# Mutating an antibody against a bacterial RNase III domain-containing protein

The surface that this antibody covered was mostly helical and rich in acidic side chains, with lysines and exposed hydrophobic residues among them. It belonged to a bacterial RNase III domain-containing protein, and the binder was an Fv of one heavy and one light chain. All structures and binding outcomes here were computed, with no experiment behind them.

Target sequence: MTKIQTNELPIRSYAYIGDAVYEVFVREKTIFLVTKPDKLHNITSSVVKAEFHTELLEKIQDFLNEEEKEIVRRARNLSVTTARRTNQTLHRLSTAFEALIGYLYLNDKNRLKALFEFIEPLIDEKII

Starting Fv: VH: EVQLQQSGPVLVKPGASVKISCKASGYKFILLHMHWVRQSNGKSLEWIGRIRPRSGGTSYKHNFKDKASLTVDKSSSTAYMELHSLTSEDSAVYYCARTARFYWGQGTTLTVSS VL: QAVVTQESALTTSPGETVTLTCRSSTGAVSSLDAVNWVQEKPDHLFTGLIAGTTIRKPGVPARFSGSLIGDKAALTITGAQTEDEAIYFCALSQGGDAVFGGGTKLTVL

Predicted structure:
């Protein structure tokens, strides 16, 4: 049987798992730092939404190596649905951020830890 | 209520090493980075470095990378800064400060005198 | 490495609006620099005021606001009070590291 290599997955597969991985990372922080249940959802949403993904992606550009930049470039070049044309750039950048995380989650967990440590202060400033 | 309690004032001779402690309470210690900062008499704040308690990962300002060593003890929720090869120019008040809304310790006065 | 520059001293009066600035040697300060403003009161009492360039810490009076003005970060005190006499530091975040400015001594007469 031929097994698909984790470095050969489609960008959308990386974004799919990266969305979940990032969400878990955020929720591990917000469940301890946010005490009111009605604020928990809103504060978590503020740091997992596409706009914040785009801010983080901009901040990490000089942190990324060539392999990671290639993942981001491929994700930015994806075709997206036309349902929200005014937000196409936002969705591509958000997908690129998620795909980077998913790629690292599957292929280089130590590098993912370094990336999370790099962005963690920006997340902490938003949720507290 | 968040509190950062630092160890008491220290008087040492040039060439010595000293270890300053910062005990955290009122939040989950491993979740937020700890910074170390100093203020010399007549000078502004100098950032020394930071530590991520969960992993022990550190980052230092270039001129402090051989001067300071940051560690944590997760079981006691305590951050440490060891300062090496002290000179009179290291005399200052040293602070730990938690990231995110910057809760500060009370400061530790270090005097390096011959 | 970056150098962060602030006014050394400013004087204002109760009720007036005063603006403190924070400039970086490496270029224009942007929203991505996550600027923090910290107040130092007598006996080395440090209190965080603003995080993420614009976000007030809970409990900080509404007269304090953070913004970007031109290529600099700014802390504006709208309607200064005598208790606002203090030293104010800005710090920029670079990859989670902090770079502090020299501090601005604000006198309120």
């Amino acid at each position: 049987m031929t097994k698909i290599q984790t470095n050969e997955l489609p960008i959308r597969s990386y974004a799919y798992i990266g969305d979940a991985v990032y969400e878990v990372f955020v929720r591990e922080k917000t469940i301890f730092l946010v005490t009111k249940p009605d604020k928990l959802h809103n504060i978590t949403s503020s740091v997992v939404k596409a706009e914040f993904h785009t801010e983080l992606l901009e901040k990490i550009q000089d942190f990324l190596n060539e392999e990671e930049k290639e993942i981001v470039r491929r994700a930015r070049n994806l075709s997206v649905t036309t349902a929200r044309r005014t937000n196409q750039t936002l969705h591509r950048l958000s997908t690129a951020f998620e795909a980077l995380i998913g790629y690292l989650y599957l292929n280089d967990k130590n590098r993912l830890k370094a990336l999370f440590e790099f962005i963690e202060p920006l997340i902490d400033e938003k949720i507290i | 209520e968040v509190q950062l309690q630092q160890s008491g004032p220290v008087l040492v001779k040039p060439g010595a090493s000293v270890k300053i402690s910062c005990k955290a309470s009122g939040y989950k210690f491993i979740l937020l980075h700890m910074h170390w900062v100093r203020q010399s008499n007549g000078k502004s704040l100098e950032w020394i470095g930071r530590i991520r308690p969960r992993s022990g990962g550190t980052s230092y300002k270039h001129n402090f990378k051989d001067k300071a060593s940051l560690t944590v003890d997760k079981s006691s929720s305590t951050a440490y800064m060891e300062l090496h090869s002290l000179t009179s120019e290291d005399s200052a008040v040293y602070y730990c400060a938690r990231t995110a809304r910057f809760y500060w310790g009370q400061g530790t006065t270090l005097t390096v005198s011959s | 490495q970056a150098v962060v520059t602030q006014e050394s001293a400013l004087t204002t009066s109760p009720g007036e609006t005063v603006t403190l600035t924070c400039r970086s040697s490496t270029g224009a300060v942007s929203s991505l620099d996550a600027v923090n403003w910290v107040q130092e009161k007598p006996d080395h009492l440090f209190t965080g005021l603003i995080a993420g360039t614009t976000i007030r810490k809970p409990g900080v009076p509404a007269r304090f606001s953070g913004s970007l003005i031109g290529d600099k970060a700014a802390l504006t005190i709208t309607g200064a009070q005598t208790e606002d006499e203090a030293i104010y530091f800005c710090a920029l975040s670079q990859g989670g590291d902090a770079v502090f400015g020299g501090g601005t001594k604000l006198t309120v007469l």

Residues are numbered sequentially along each chain, not by an antibody scheme. At the start, the heavy chain lay across target F32, L33 and the stretch from E117 to I128, while light CDR-L1 met target E55 and K59. Each variant was made from the best design so far, called the template.

## Variant 1: light S30R and I55K

Light S30R and I55K rendered the binder more potent in the prediction. Neither original residue had a steady contact. Light R30 formed a salt bridge with target E58, while light K55 hydrogen-bonded to the backbone of target K126 and packed against I128. Long, positive side chains plausibly suited this acidic surface, though their separate contributions were unknown. This variant became the template.

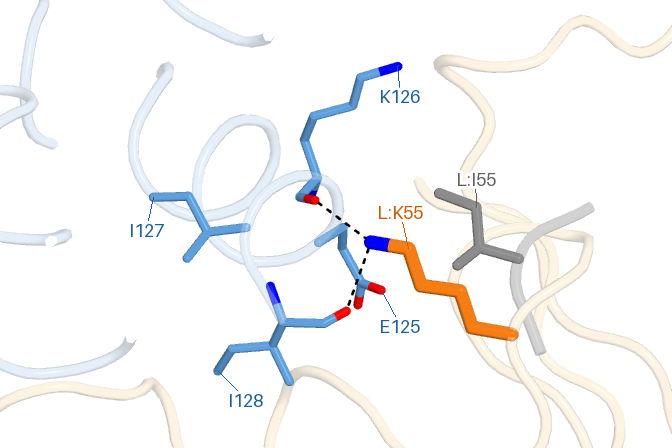
Light I55K near target E125, K126, I127 and I128, with the old side chain gray, the new one orange and target residues blue. Each close-up shows one of several predicted models, with close polar atoms joined by dashes; a bond that most other predictions lack is treated as absent in the text.

## Variant 2: heavy A100P and R101L

Heavy A100P and R101L made predicted binding essentially no different. Proline still touched target I128 but lacked the alanine's backbone hydrogen bond to target E125. Leucine lost the arginine's contact with I128. These interactions apparently mattered little at this stage, and the template stayed.

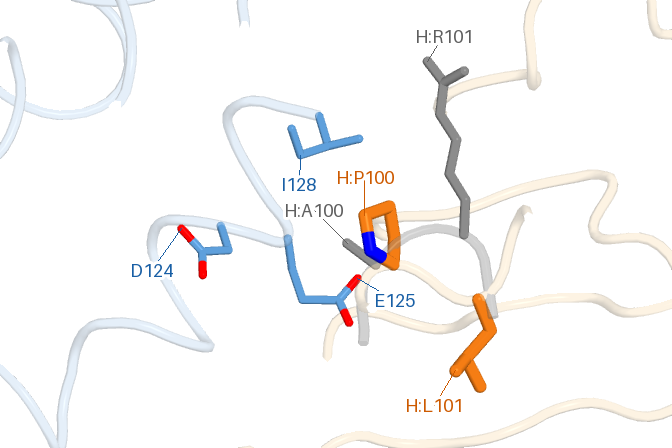
Heavy A100P and R101L beside target D124, E125 and I128.

## Variant 3: heavy S55R and light G52P

Heavy S55R with light G52P, set against the template, left a large predicted advantage to the template. Heavy S55 had hydrogen-bonded to target E117, and light G52 had grazed target E125. The variant could not be placed reliably, so no new contacts explained the loss. Arginine may have been too long, or proline may have strained the loop.

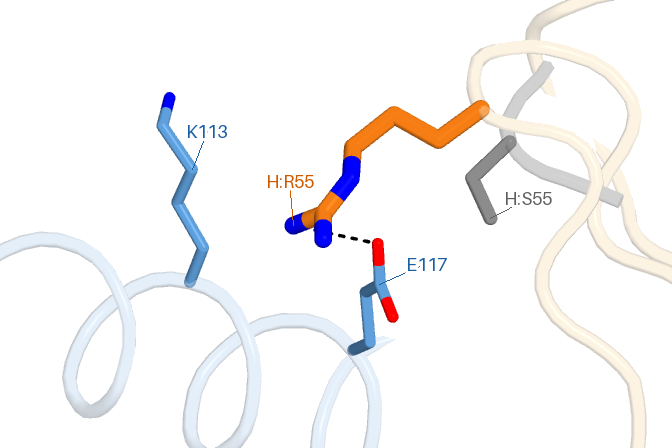
Heavy S55R near target K113 and E117.

## Variant 4: heavy L31D and light G52R

With heavy L31D and light G52R, the binder was predicted to bind far more weakly than the template. No trustworthy complex emerged. Heavy L31 had rested on target F32 and L33, a hydrophobic patch where a carboxylate would be poorly solvated. Arginine might also have crowded the place of light G52 beside target E125.

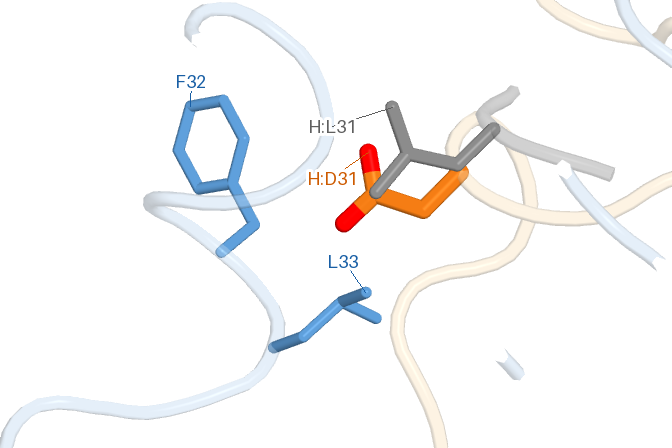
Heavy L31D at target F32 and L33.

## Variant 5: heavy L32F and light G52A

For heavy L32F and light G52A, the computed effect on binding was neutral. Phenylalanine kept the leucine's packing on target D124 and I128 but not L33, and alanine settled against target E125. Light S93 gained a backbone hydrogen bond to target K59, while heavy R52 lost a salt bridge to target E117. Gains and losses seemed to cancel, and neither mutation was kept.

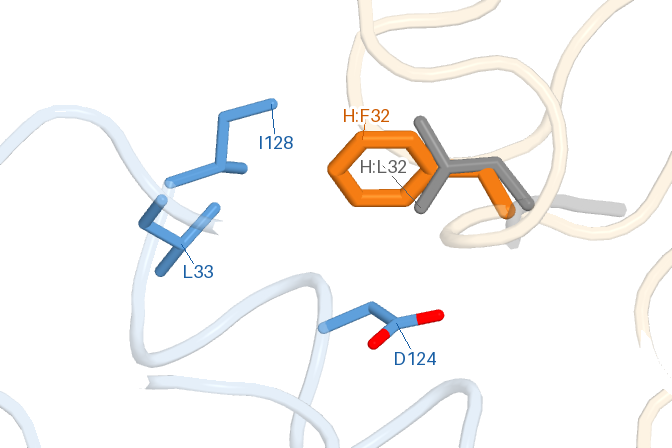
Heavy L32F among target L33, D124 and I128.

## Variant 6: heavy L32R and light S93R

After heavy L32R and light S93R, predicted affinity was much lower, and the binding mode was uncertain. The first mutation put a charge where leucine had packed against target L33, D124 and I128. The second put a bulky cation where serine had skimmed target K59 and L122. Either could have been responsible.

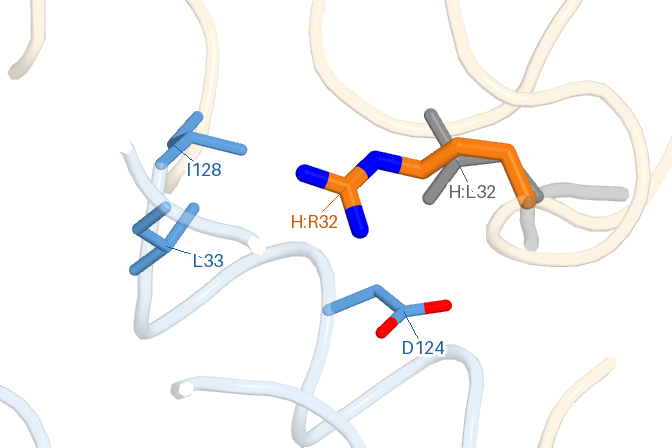
Heavy L32R with target L33, D124 and I128.

## Variant 7: heavy L32N and light R30W

Heavy L32N and light R30W rendered the modelled binder far less potent, with no dependable placement. Asparagine offered a polar amide to the largely hydrophobic site around target L33 and I128, and tryptophan could not replace the arginine's salt bridge to target E58. Both were plausible costs.

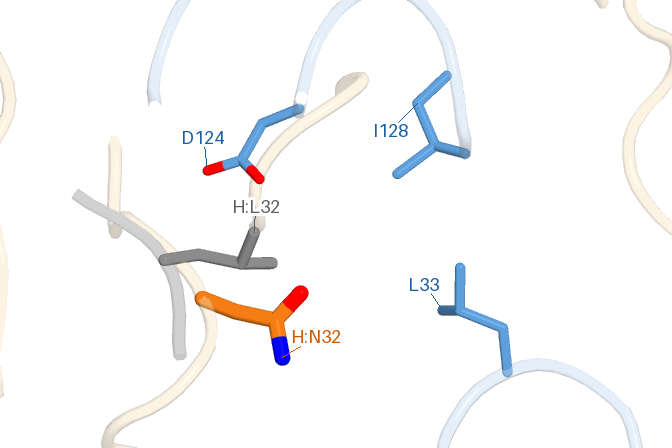
Heavy L32N beside target L33, D124 and I128.

## Variant 8: heavy T99D and F102Y

Heavy T99D and F102Y made computed binding much weaker. Heavy T99 had only brushed target D124 and E125, and heavy F102 had brushed E125. Without a credible complex, the contacts could not settle the cause, although a new aspartate facing acidic residues would be expected to repel them.

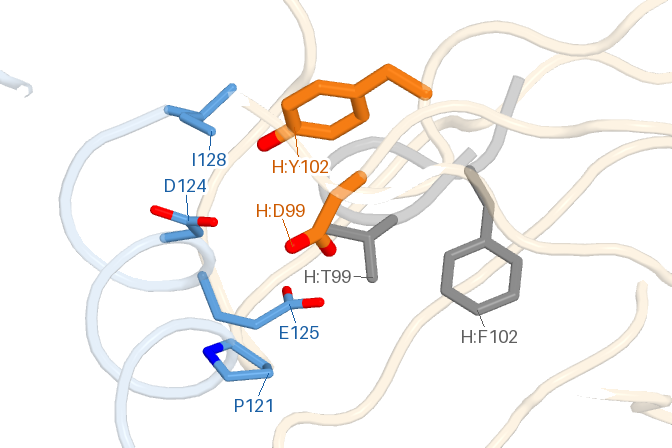
Heavy T99D and F102Y near target P121, D124, E125 and I128.

## Variant 9: heavy L32F and light A34L

Heavy L32F with light A34L, compared with the template, gave a large predicted advantage to the variant. Phenylalanine again packed on target D124 and I128, giving up L33. Light A34 had reached only target E125, whereas leucine also covered P121 and L122. Heavy R54 and light L32 gained hydrogen bonds involving backbone, with target E28 and K59 respectively, although heavy R52 lost its salt bridge to target E117.

Since heavy L32F had also appeared in the neutral variant 5, added hydrophobic burial by light L34 was an attractive explanation, but neither mutation was tested alone. Both entered the template.

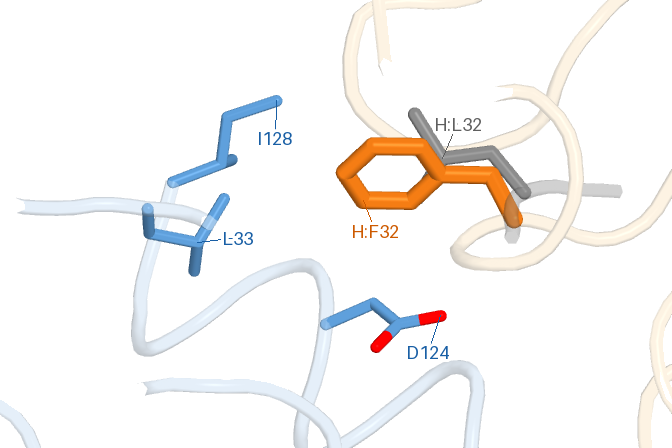
Heavy L32F against target L33, D124 and I128.

## Variant 10: light L32V and G96P

With light L32V and G96P, the binder was predicted to bind more strongly than the template. Valine kept the leucine's contacts with target E55, K59 and L122 and added E58. Proline packed against target F118, which glycine had scarcely reached, and may have stiffened CDR-L3. Light S93 gained a backbone hydrogen bond to target K59, and light R30 bonded to the backbone of target E58, suggesting a closer fit. Both mutations were carried forward.

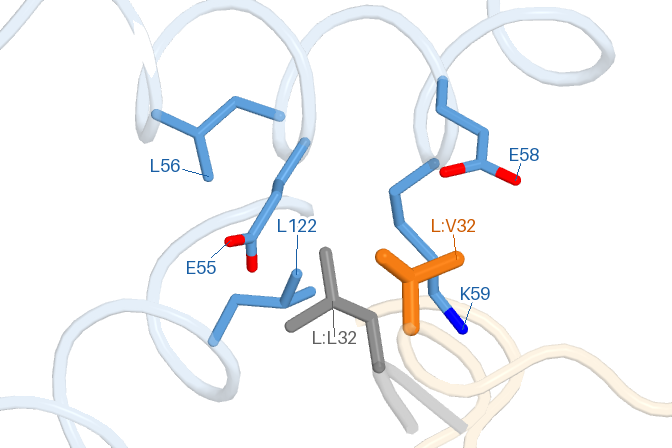
Light L32V among target E55, L56, E58, K59 and L122.

## Variant 11: heavy S55D and A100L

For heavy S55D and A100L, the predicted effect was strongly unfavorable, and no reliable pose was found. Aspartate replaced the serine hydrogen-bonded to target E117, probably setting like charges together. Leucine added bulk where alanine had fitted against target D124 and I128.

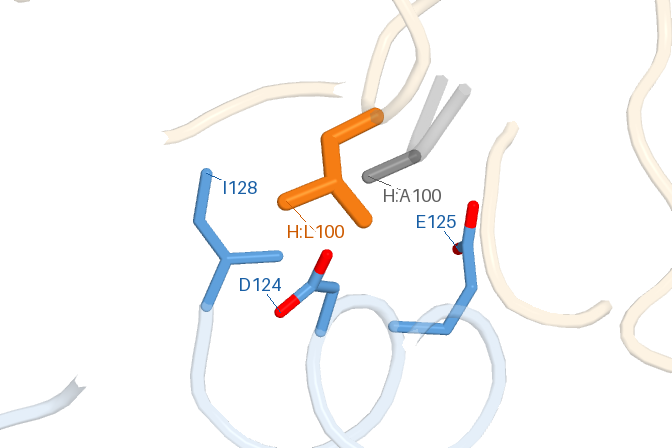
Heavy A100L near target D124, E125 and I128.

## Variant 12: heavy A100L and F102D

After heavy A100L and F102D, expected affinity was far lower. Leucine lost the alanine's packing on target D124 and I128, while heavy position 102 had no steady contact before or after. Even light R30 lost its hydrogen bond to target E58, suggesting that the whole Fv had shifted.

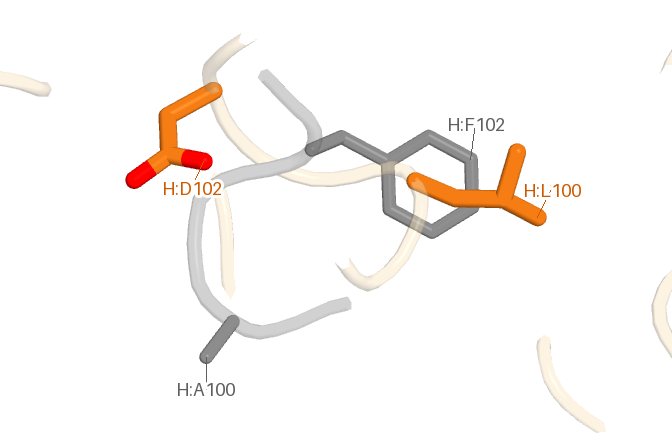
Heavy A100L and F102D, with the old binder laid onto the new pose and no target residue close enough to draw.

## Variant 13: heavy K28H and A100L

Heavy K28H and A100L rendered the binder much less potent in the model. Histidine packed on target F32 as lysine had, but heavy L100 again made no steady contact, and heavy F32 lost target D124. Every variant carrying heavy A100L had fared badly, suggesting room for alanine or a compact proline but not for leucine, though it was never tried alone.

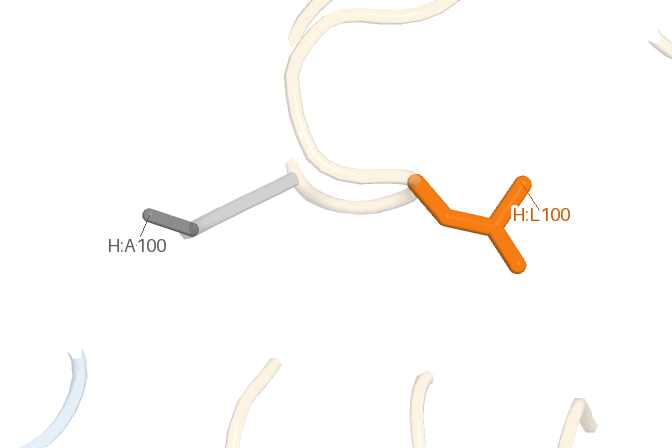
Heavy A100L, with the old binder overlaid on the new pose and no target residue near enough to show.

## Variant 14: light R30I and G95V

Light R30I and G95V made predicted binding far weaker. Valine packed against target F118 and L122, where glycine had made only glancing contact with the surface. Isoleucine, however, lost the arginine's hold on target E58, and heavy R50 lost a salt bridge to target E117. New packing apparently did not compensate, or itself displaced the binder.

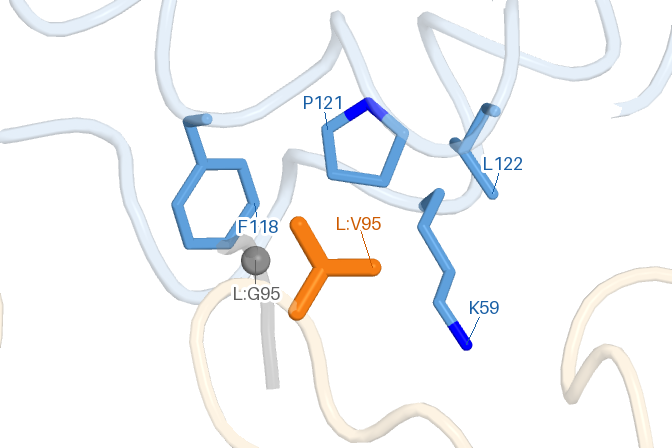
Light G95V beside target K59, F118, P121 and L122.

## Variant 15: heavy R101H and light L34P

Heavy R101H with light L34P, weighed against the template, left the predicted advantage to the template. Histidine kept contact with target I128 but lost the salt bridge to E125 that heavy R101 now made. Proline touched target L122 and E125 but no longer P121. Both shorter side chains seemed to reach less well, despite a new hydrogen bond from light N36 to target E125.

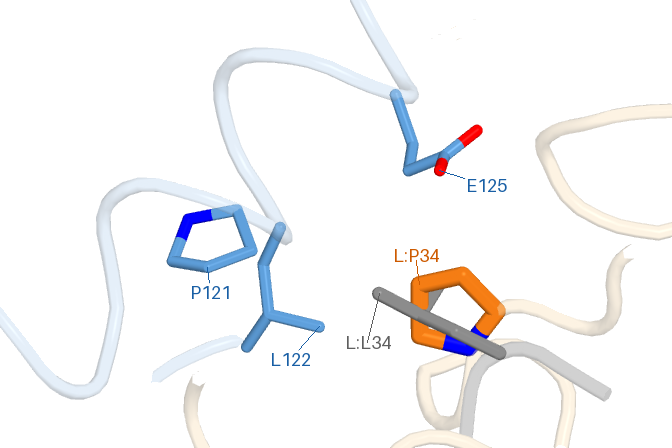
Light L34P at target P121, L122 and E125.

## Variant 16: heavy R52Y and light S93P

With heavy R52Y and light S93P, the binder was expected to bind far more weakly than the template. Tyrosine still packed on target E117 but traded the salt bridge to E120 for a hydrogen bond, and heavy H33 lost its own bond to E120. Proline, which has no backbone NH, lost the serine's hydrogen bond to target K59. Weakened anchoring on both chains was a likely cause.

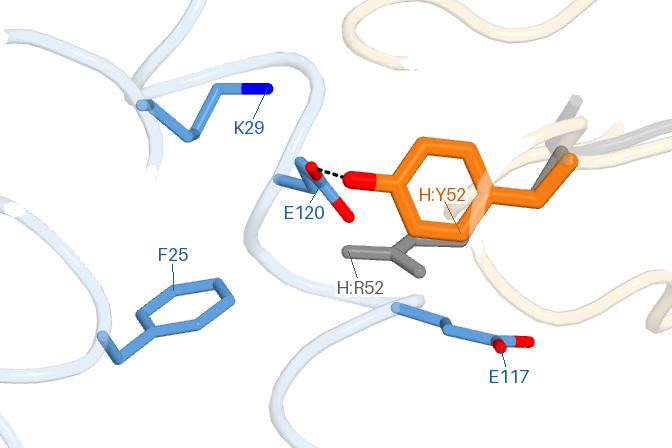
Heavy R52Y near target F25, K29, E117 and E120.

## The final design

Variant 10 was the best overall, with a confidently modelled interface and far stronger predicted binding than the start. It carried heavy L32F and light S30R, L32V, A34L, I55K and G96P.

Final Fv: VH: EVQLQQSGPVLVKPGASVKISCKASGYKFILFHMHWVRQSNGKSLEWIGRIRPRSGGTSYKHNFKDKASLTVDKSSSTAYMELHSLTSEDSAVYYCARTARFYWGQGTTLTVSS VL: QAVVTQESALTTSPGETVTLTCRSSTGAVRSVDLVNWVQEKPDHLFTGLIAGTTKRKPGVPARFSGSLIGDKAALTITGAQTEDEAIYFCALSQGPDAVFGGGTKLTVL

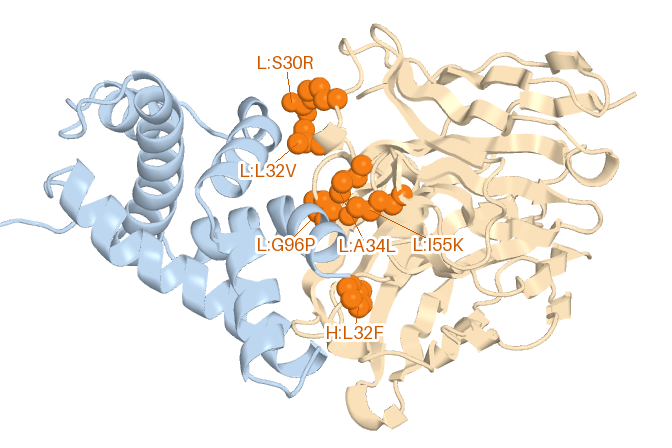
The final complex, with the target pale blue, the binder pale orange and side chains differing from the start as orange spheres.

## What this target wants from a binder

The predictions favored positive side chains facing the target's glutamates: light R30 at E58, heavy R50 and R52 at E117 and E120, and heavy R101 and light K55 around E125. Heavy H33 and S55 supplied hydrogen bonds to target E120 and E117, while light D33 and S93 held target K59.

They also favored hydrophobic side chains of the proper size: heavy L31 on target F32 and L33, leucine or phenylalanine at heavy 32 by target I128, light L34 over target P121 and L122, light V32 by target L122, and light P96 on target F118. Heavy 100 and light 52 appeared to need compact residues.

Because mutations came in pairs, the cautions remained inferences. The predictions argued against new carboxylates near the acidic helix, polar residues at heavy 31 or 32, leucine at heavy 100, proline at light 52 or 93, and loss of the arginines at light 30 and heavy 52.